# Binder mutations against a polyketide cyclase

The target is a polyketide cyclase from Rugosimonospora africana.

Target sequence: MMARFSNDLLIQRPVDAVFAYLSDLENLPRWNYAIRQTRRIGTGPIGVGTVYRQVRTLPHPMEESLEITEFAPNRRLVIHGGLGVFDGSLTYLLEPTNDATRLINEIELTGRGARGALAGIAKHSVKQAVAQNLEVLRNLLER

Starting binder: DFTEEERAEMIKAFRKLSIEEQKQFLYMLFYGIIIALKQGRDPEKLSDFNNPDYWEAVLILIKIYLEDESDARRRRRRRR

Computed backbone of the complex, before any changes:
Amino acid sequence: MMARFSNDLLIQRPVDAVFAYLSDLENLPRWNYAIRQTRRIGTGPIGVGTVYRQVRTLPHPMEESLEITEFAPNRRLVIHGGLGVFDGSLTYLLEPTNDATRLINEIELTGRGARGALAGIAKHSVKQAVAQNLEVLRNLLER
Amino acid sequence: DFTEEERAEMIKAFRKLSIEEQKQFLYMLFYGIIIALKQGRDPEKLSDFNNPDYWEAVLILIKIYLEDESDARRRRRRRR
């Protein structure tokens, strides 16, 4: 079973500035409430196949991995990884609009076996939490 | 909105989580709920949380967690 949902917002910054900050996933702890630390594994240019190790904070530290699976500069970023009891696919779509950026974050939650049944009750809370994370991201970028 | 079958499967899945996973799941639920209540600016988002069936499901999950946590504490005391 799977849940899909999205959030969008307008960020008053050029698309290249938004994408550069967003695509460096070591920035995640600065704007994602659930992530204490994110560290890139390996070296080289950031792109498809880049892997990060991250640590969730609550109720106690949990280690997870994230992988960039699509990377289209200034337009699209897709990340796969663990999202608590779920697996997740997070898609970021960026559209320039005048001197600003429209950011759409599409999320797909999946659970192996019985865990998939939890997606329905979780989706509303995850959507709200992600919306708040995106507001923090906007505030950081618009400083 | 949940059907009775969806609720039953949800409860079954939650019971299969470890105590720590149950706790983590509830923290995530409450964080999202608090954000929605605090931001009250999107009526669509508020209408989801004004659904009695949703809150009944949340309360059932809380009761399951409290029961499972209490059982775990009793087992630890017996081993002493």

All structures here, and all judgments of whether binding rises, falls or holds, are computed rather than measured.

## I33V/K45L

Which way does I33V/K45L move binding? Neither way, by prediction, so the starting binder remains the working design on which variants are built. Binder position 33 only grazes target Ser125 with either side chain. Leu45 rests on target Gln128 as the loop's lysine did, suggesting that this contact needs no charge.

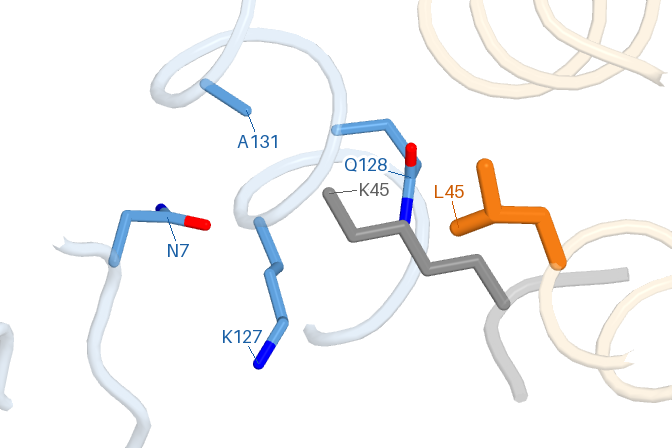
K45L near target Lys127, Gln128 and Ala131, with the old side chain gray, the new one orange and target residues blue. Each close-up shows one of several predicted models, with close polar atoms joined by dashes; the text follows the consensus of the predictions, so the two can differ.

## M28F/L46P

How does M28F/L46P change binding? It erodes predicted binding and is dropped. Met28, in the binder's second helix, touches target Ala122 and Val126, while the stiffer phenylalanine keeps only Val126. Position 46 has no lasting target contact, although proline could constrain its loop.

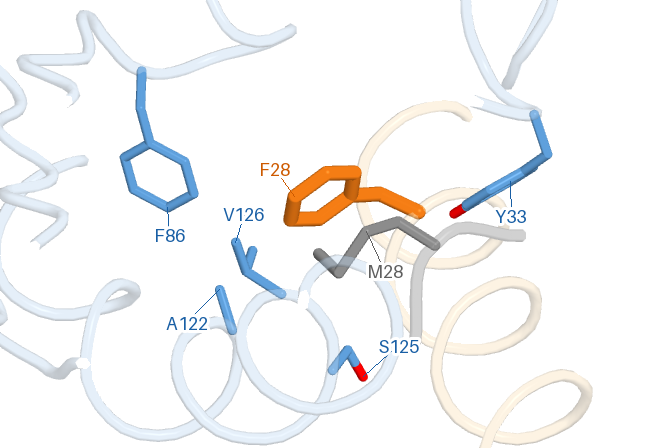
M28F near target Phe86, Ala122 and Val126.

## L17R/E20H

Does binding survive L17R/E20H intact? Yes, it is predicted to hold, and the working design stays. Binder Arg17 gives up leucine's contacts with target Val85 and Leu118 and brings a like charge near Arg115. His20 loses glutamate's hydrogen bond to target His60, but the binder shifts and its Gln24 supplies one, perhaps compensating.

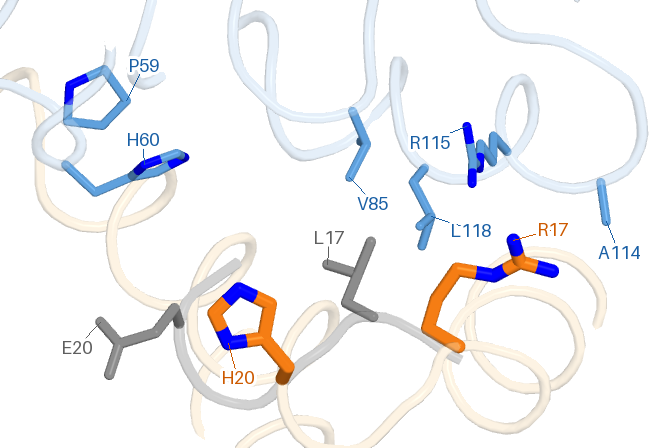
L17R/E20H near target His60, Val85, Arg115 and Leu118.

## M10F/A36Q

Is a colleague right that M10F/A36Q binds more poorly? Yes, according to the prediction, and it is set aside. In the binder's first helix, Phe10 adds target Ala117 and Leu118 to methionine's contact with Ile121. Gln36 touches target Gln128 as alanine did. These contacts do not explain the decline.

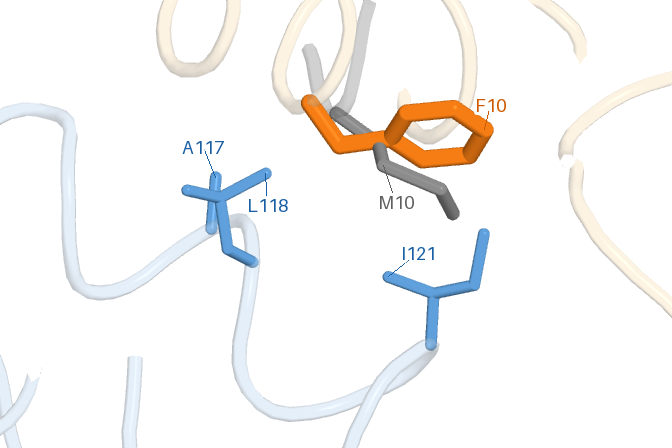
M10F near target Ala117, Leu118 and Ile121.

## Q24N/K45R

Should we worry about Q24N/K45R? No, it seems to leave predicted binding alone, and the working design is unchanged. Both mutations preserve the chemistry and the contact: the shorter amide at 24 still meets target Pro59, and the positive side chain at 45 still meets target Gln128.

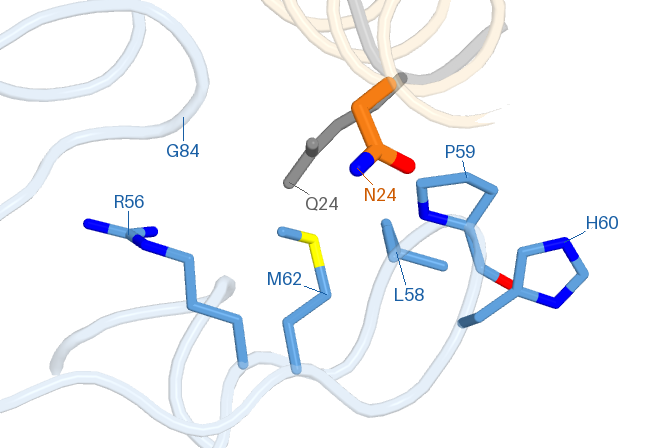
Q24N near target Pro59 and His60.

## E20V/Y31W

In which direction does E20V/Y31W take binding? The prediction stays level, so neither mutation is kept. Val20 loses the hydrogen bond to target His60. Where binder Tyr31 touches target Tyr33 and Ala129, the larger tryptophan reaches Ala34, Leu58, Pro59, Leu83, Val126 and Ala129. Gain and loss may cancel.

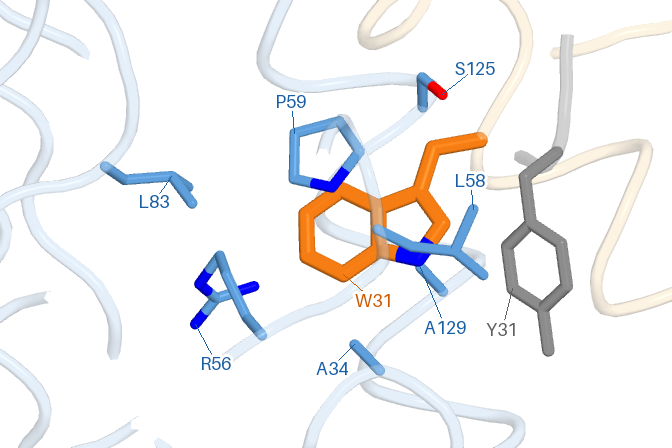
Y31W near target Ala34, Leu58, Pro59, Leu83 and Ala129.

## M28Q/Y31F

What does M28Q/Y31F do to binding? It sharply erodes predicted binding and is discarded. Gln28 leaves target Ala122 and Val126 for Pro59 and Phe86, hydrogen bonding to the backbone of Leu83 and Val85. Phe31 trades target Ala129 for Leu58. The new bonds may not repay the cost of placing an amide in such greasy surroundings.

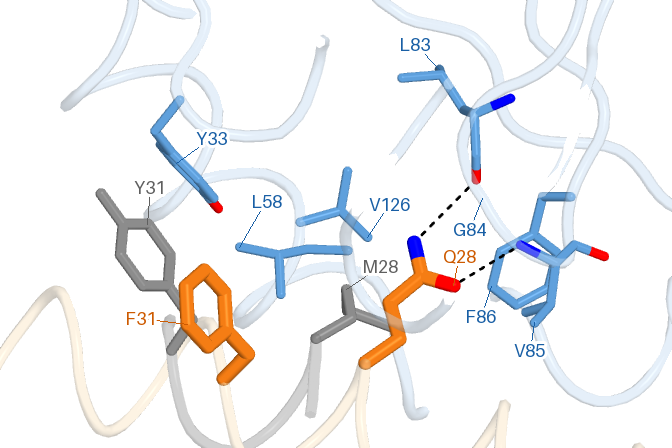
M28Q/Y31F near target Tyr33, Leu58, Leu83, Val85 and Phe86.

## E9L/Y27I

Does binding withstand E9L/Y27I? Yes, it is modelled as intact, and the working design stands. Position 9 only brushes target Ala117 either way. Ile27 keeps tyrosine's contact with target Pro59 but loses Leu58, which binder Tyr31 picks up.

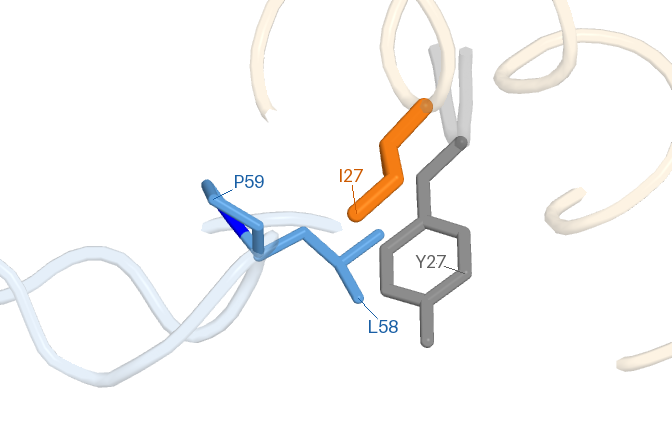
Y27I near target Leu58 and Pro59.

## I35L/L37P

Is it true that I35L/L37P binds less well? Yes, predicted binding falls, and the variant is dropped. Leu35 keeps target Gln132 but exchanges Gln128 for Tyr33. Position 37 has no steady contact, yet proline cannot donate a backbone hydrogen bond and may distort the binder's second helix. Neighboring Ala36 loses target Gln128.

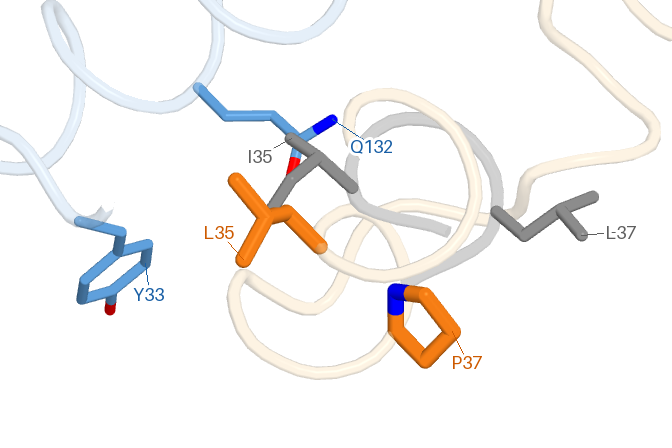
I35L/L37P near target Tyr33 and Gln132, with the old binder laid onto the new pose.

## D1M/M10F

Might D1M/M10F wreck binding? No, it is predicted to enhance it, and this becomes the working design. Position 1 stays clear of the target, and Phe10 touches target Ile121 as methionine did, so the local contacts explain little. The whole binder shifts, however: its Gln24 and Tyr27 now meet target His60, and its Tyr31 and Ile35 make broader contact. Since M10F also appeared in a losing variant, it cannot simply take the credit.

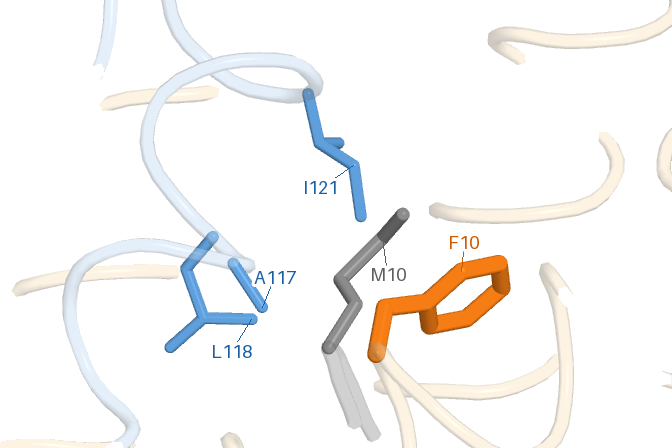
M10F beside target Ala117, Leu118 and Ile121.

## F14L/R41Q

Where does F14L/R41Q send binding? Steeply downward in the prediction, so it is not kept. Leu14 still touches target Leu118 and Gln41 still touches target Gln132, while binder Phe25 loses target Ile121 and binder Gln39 loses target Tyr33. Losing aromatic bulk or a charge could matter, but the contacts hardly account for so large a fall.

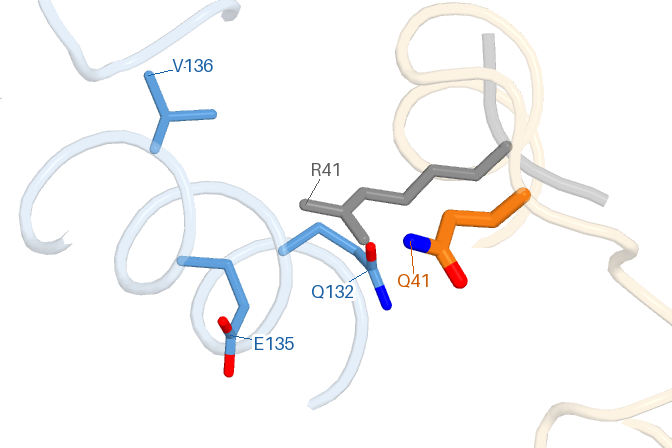
R41Q near target Gln132, Glu135 and Val136.

## I35M/Q39H

How does I35M/Q39H affect binding? It weakens predicted binding and is set aside. Binder Ile35 nestles among target Tyr33, Ala34, Leu58, Ala129 and Gln132, of which methionine retains only Gln132. His39 hydrogen bonds to target Gln132 but gives up glutamine's bond to Asn133 and its contacts with Tyr33 and Val136. The binder shifts, and this end of its helix appears less well seated.

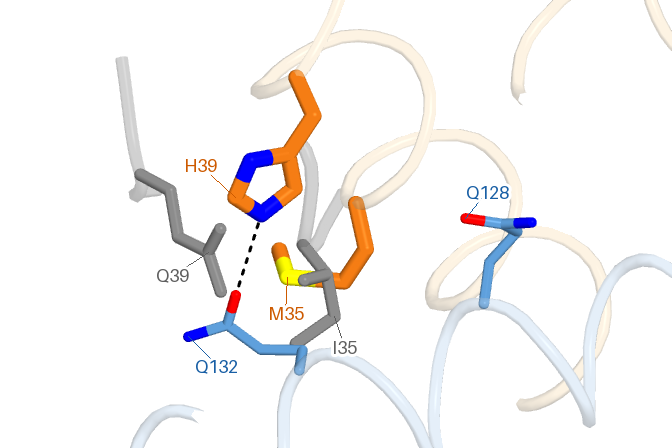
I35M/Q39H near target Gln128 and Gln132, with the old binder laid onto the new pose.

## F14K/L29V

Does binding come through F14K/L29V intact? No, it is predicted to weaken greatly, and the variant is discarded. No reliable bound arrangement emerges, so only the old contacts offer clues. Binder Phe14 covers target Leu118, a poor partner for a charge. Binder Leu29 lies against target Ile121 and Ala122, where valine would offer less reach and favor a helix less.

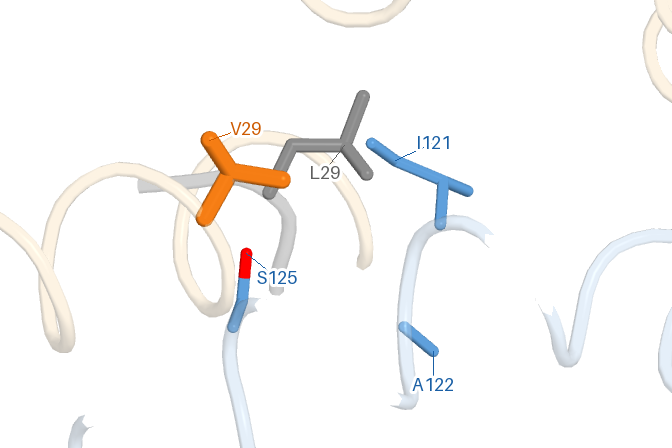
L29V near target Ile121, Ala122 and Ser125.

## Y27Q/L46Q

A colleague expects poorer binding from Y27Q/L46Q; is that so? Yes, the prediction agrees, and the working design stays. Binder Tyr27 lies on target Pro59 and His60, whereas glutamine only skims Pro59. Gln46 loses leucine's contact with target Gln128, and the binder shifts. Both polar replacements seem to sacrifice useful packing.

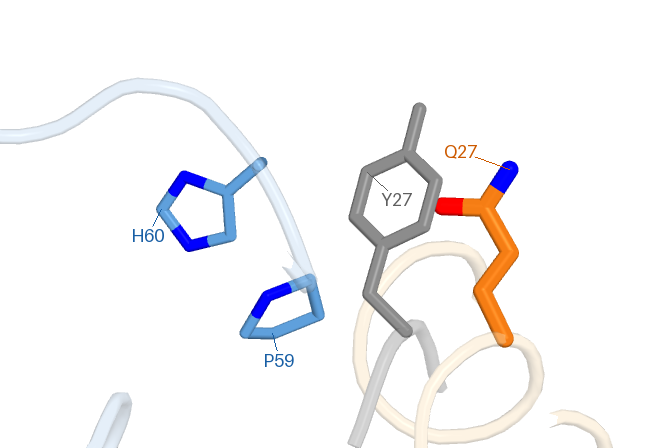
Y27Q near target Pro59 and His60.

## F10L/Y31F

Is F10L/Y31F cause for concern? No, it should enhance binding, by prediction, and it becomes the working design. Leu10 adds target Leu118 to Ile121. Phe31 keeps tyrosine's contacts with target Ala34, Leu58, Pro59, Val126 and Ala129, a nonpolar group that may have little use for a hydroxyl. Y31F fared badly alongside M28Q, which casts suspicion on Gln28, although the pose has since changed.

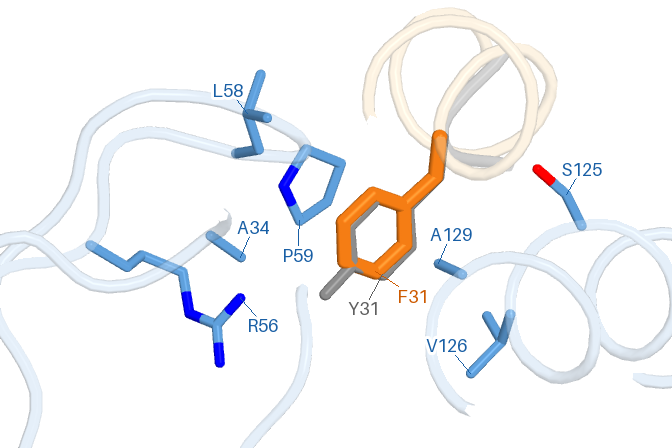
Y31F near target Ala34, Leu58, Pro59, Val126 and Ala129.

## G32A/I34D/D48V

Which way does binding go with G32A/I34D/D48V? Upward in the prediction, and all three mutations enter the working design. Ala32 adds packing against target Ser125, Gln128 and Ala129, and alanine generally steadies a helix better than glycine. Val48 settles onto target His124 and Gln128, which aspartate only grazed. Asp34 touches target Leu58 as isoleucine did, while binder Lys38 gains hydrogen bonds to target Thr57 and the Tyr33 backbone. The individual contributions cannot be separated.

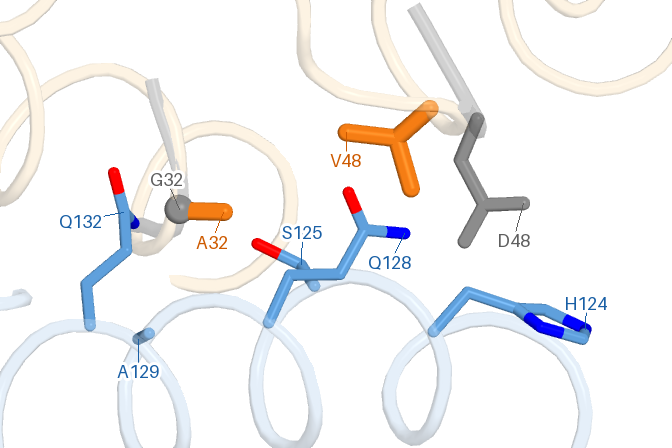
G32A/D48V near target His124, Ser125, Gln128 and Ala129.

## M28K/S47E

What is the effect of M28K/S47E on binding? It severely erodes predicted binding and is dropped. The model finds no dependable placement for the binder. Met28 sits against target Pro59, Leu83 and Phe86, where burying a lysine would probably be costly. Glu47 also replaces a loop serine that hydrogen bonds to target Gln128.

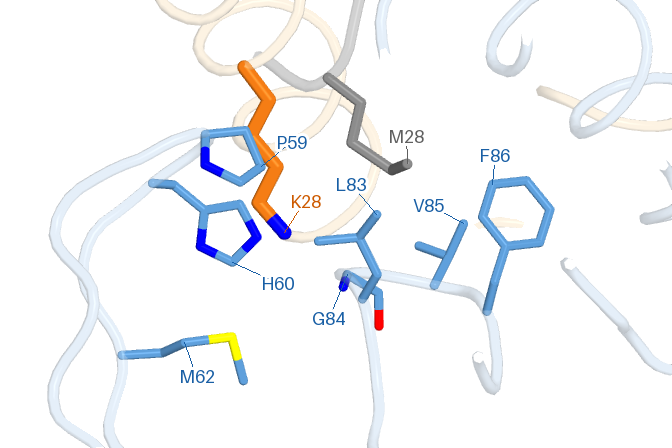
M28K near target Pro59, Leu83 and Phe86, with the variant laid onto the earlier design's pose.

## F31M/I35F/A36G

Does binding survive F31M/I35F/A36G? No, predicted binding weakens drastically, and the working design stands. Of the ring's packing partners on the target, Met31 keeps only Ala129. Phe35 loses target Ala34, Leu58 and Ala129, so both positions let go of the same patch. Gly36 only brushes target Gln132, like alanine, but may loosen the helix.

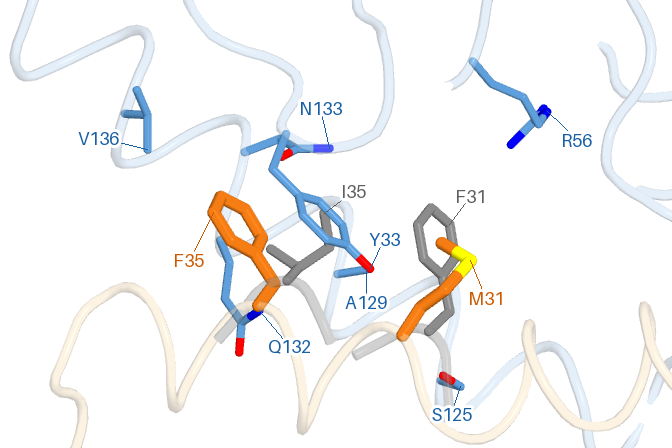
F31M/I35F near target Tyr33, Ala129, Gln132 and Asn133.

## L10Q/F25A/Q39L

Would a colleague be right to expect weaker binding from L10Q/F25A/Q39L? No, predicted binding is comparable, and the working design is retained. Gln10 keeps target Ile121 and swaps Leu118 for Ala117. Leu39 still lies against target Tyr33, Gln132 and Val136 without glutamine's hydrogen bonds. Ala25 abandons phenylalanine's contacts with target Phe86, Leu118, Ile121 and Ala122. The contacts do not explain why these losses are tolerated.

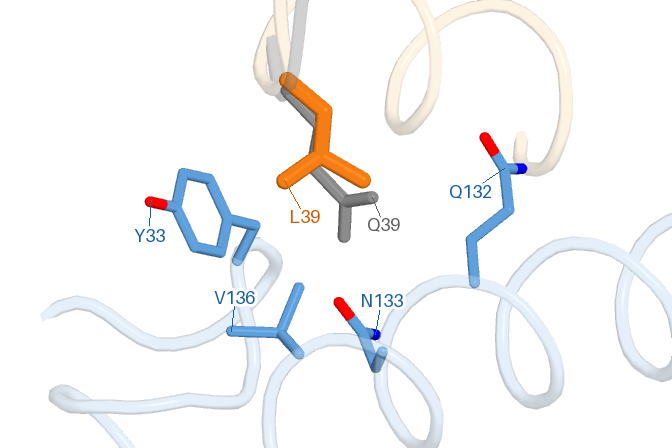
Q39L near target Tyr33, Gln132, Asn133 and Val136.

## What this target wants from a binder

The best design carries D1M/M10L/Y31F/G32A/I34D/D48V. It has a confidently modelled interface and is predicted to bind far better than the starting binder.

Final sequence: MFTEEERAELIKAFRKLSIEEQKQFLYMLFFAIDIALKQGRDPEKLSVFNNPDYWEAVLILIKIYLEDESDARRRRRRRR

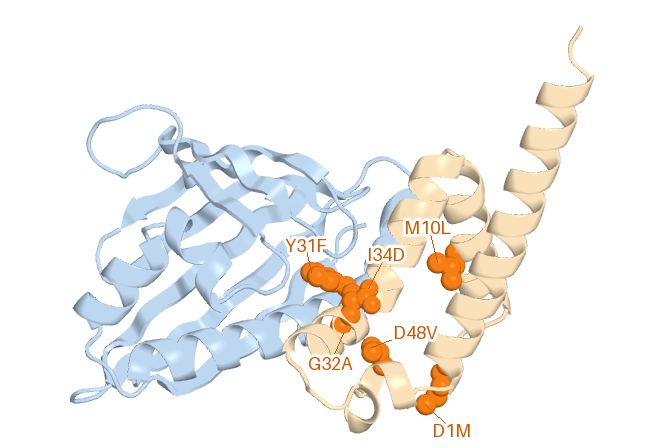
The whole final complex, with the target pale blue, the binder pale orange and side chains that differ from the start as orange spheres.

Mutations always came in groups, so each preference is an inference. The predictions favor a binder whose second helix lays well-fitted nonpolar side chains along the target. Flexible, uncharged Met28 meets target Pro59, Leu83 and Phe86. An aromatic ring at 31 and branched Ile35 share target Ala34, Leu58 and Ala129. Every variant replacing Met28 or Ile35 fares worse, even with another hydrophobic residue. Small Ala32 fits against the target helix at Ser125 and Ala129.

Around this center, the predictions favor keeping binder Phe14 on target Leu118, Leu29 on target Ile121 and Ala122, and tyrosine or possibly isoleucine at 27 on target Pro59. In the binder's loop, Leu46 and Val48 suit target Gln128. Binder positions 10, 17, 20, 24 and 45 appear more forgiving, and even the well-packed Phe25 and hydrogen-bonded Gln39 can be replaced in one combination.

The predictions argue against polar or charged side chains at 28, a smaller or charged residue at 14, and proline or new glycine in the second helix. They also warn against judging a mutation by added contacts alone, since a larger side chain can touch more of this target with no predicted gain.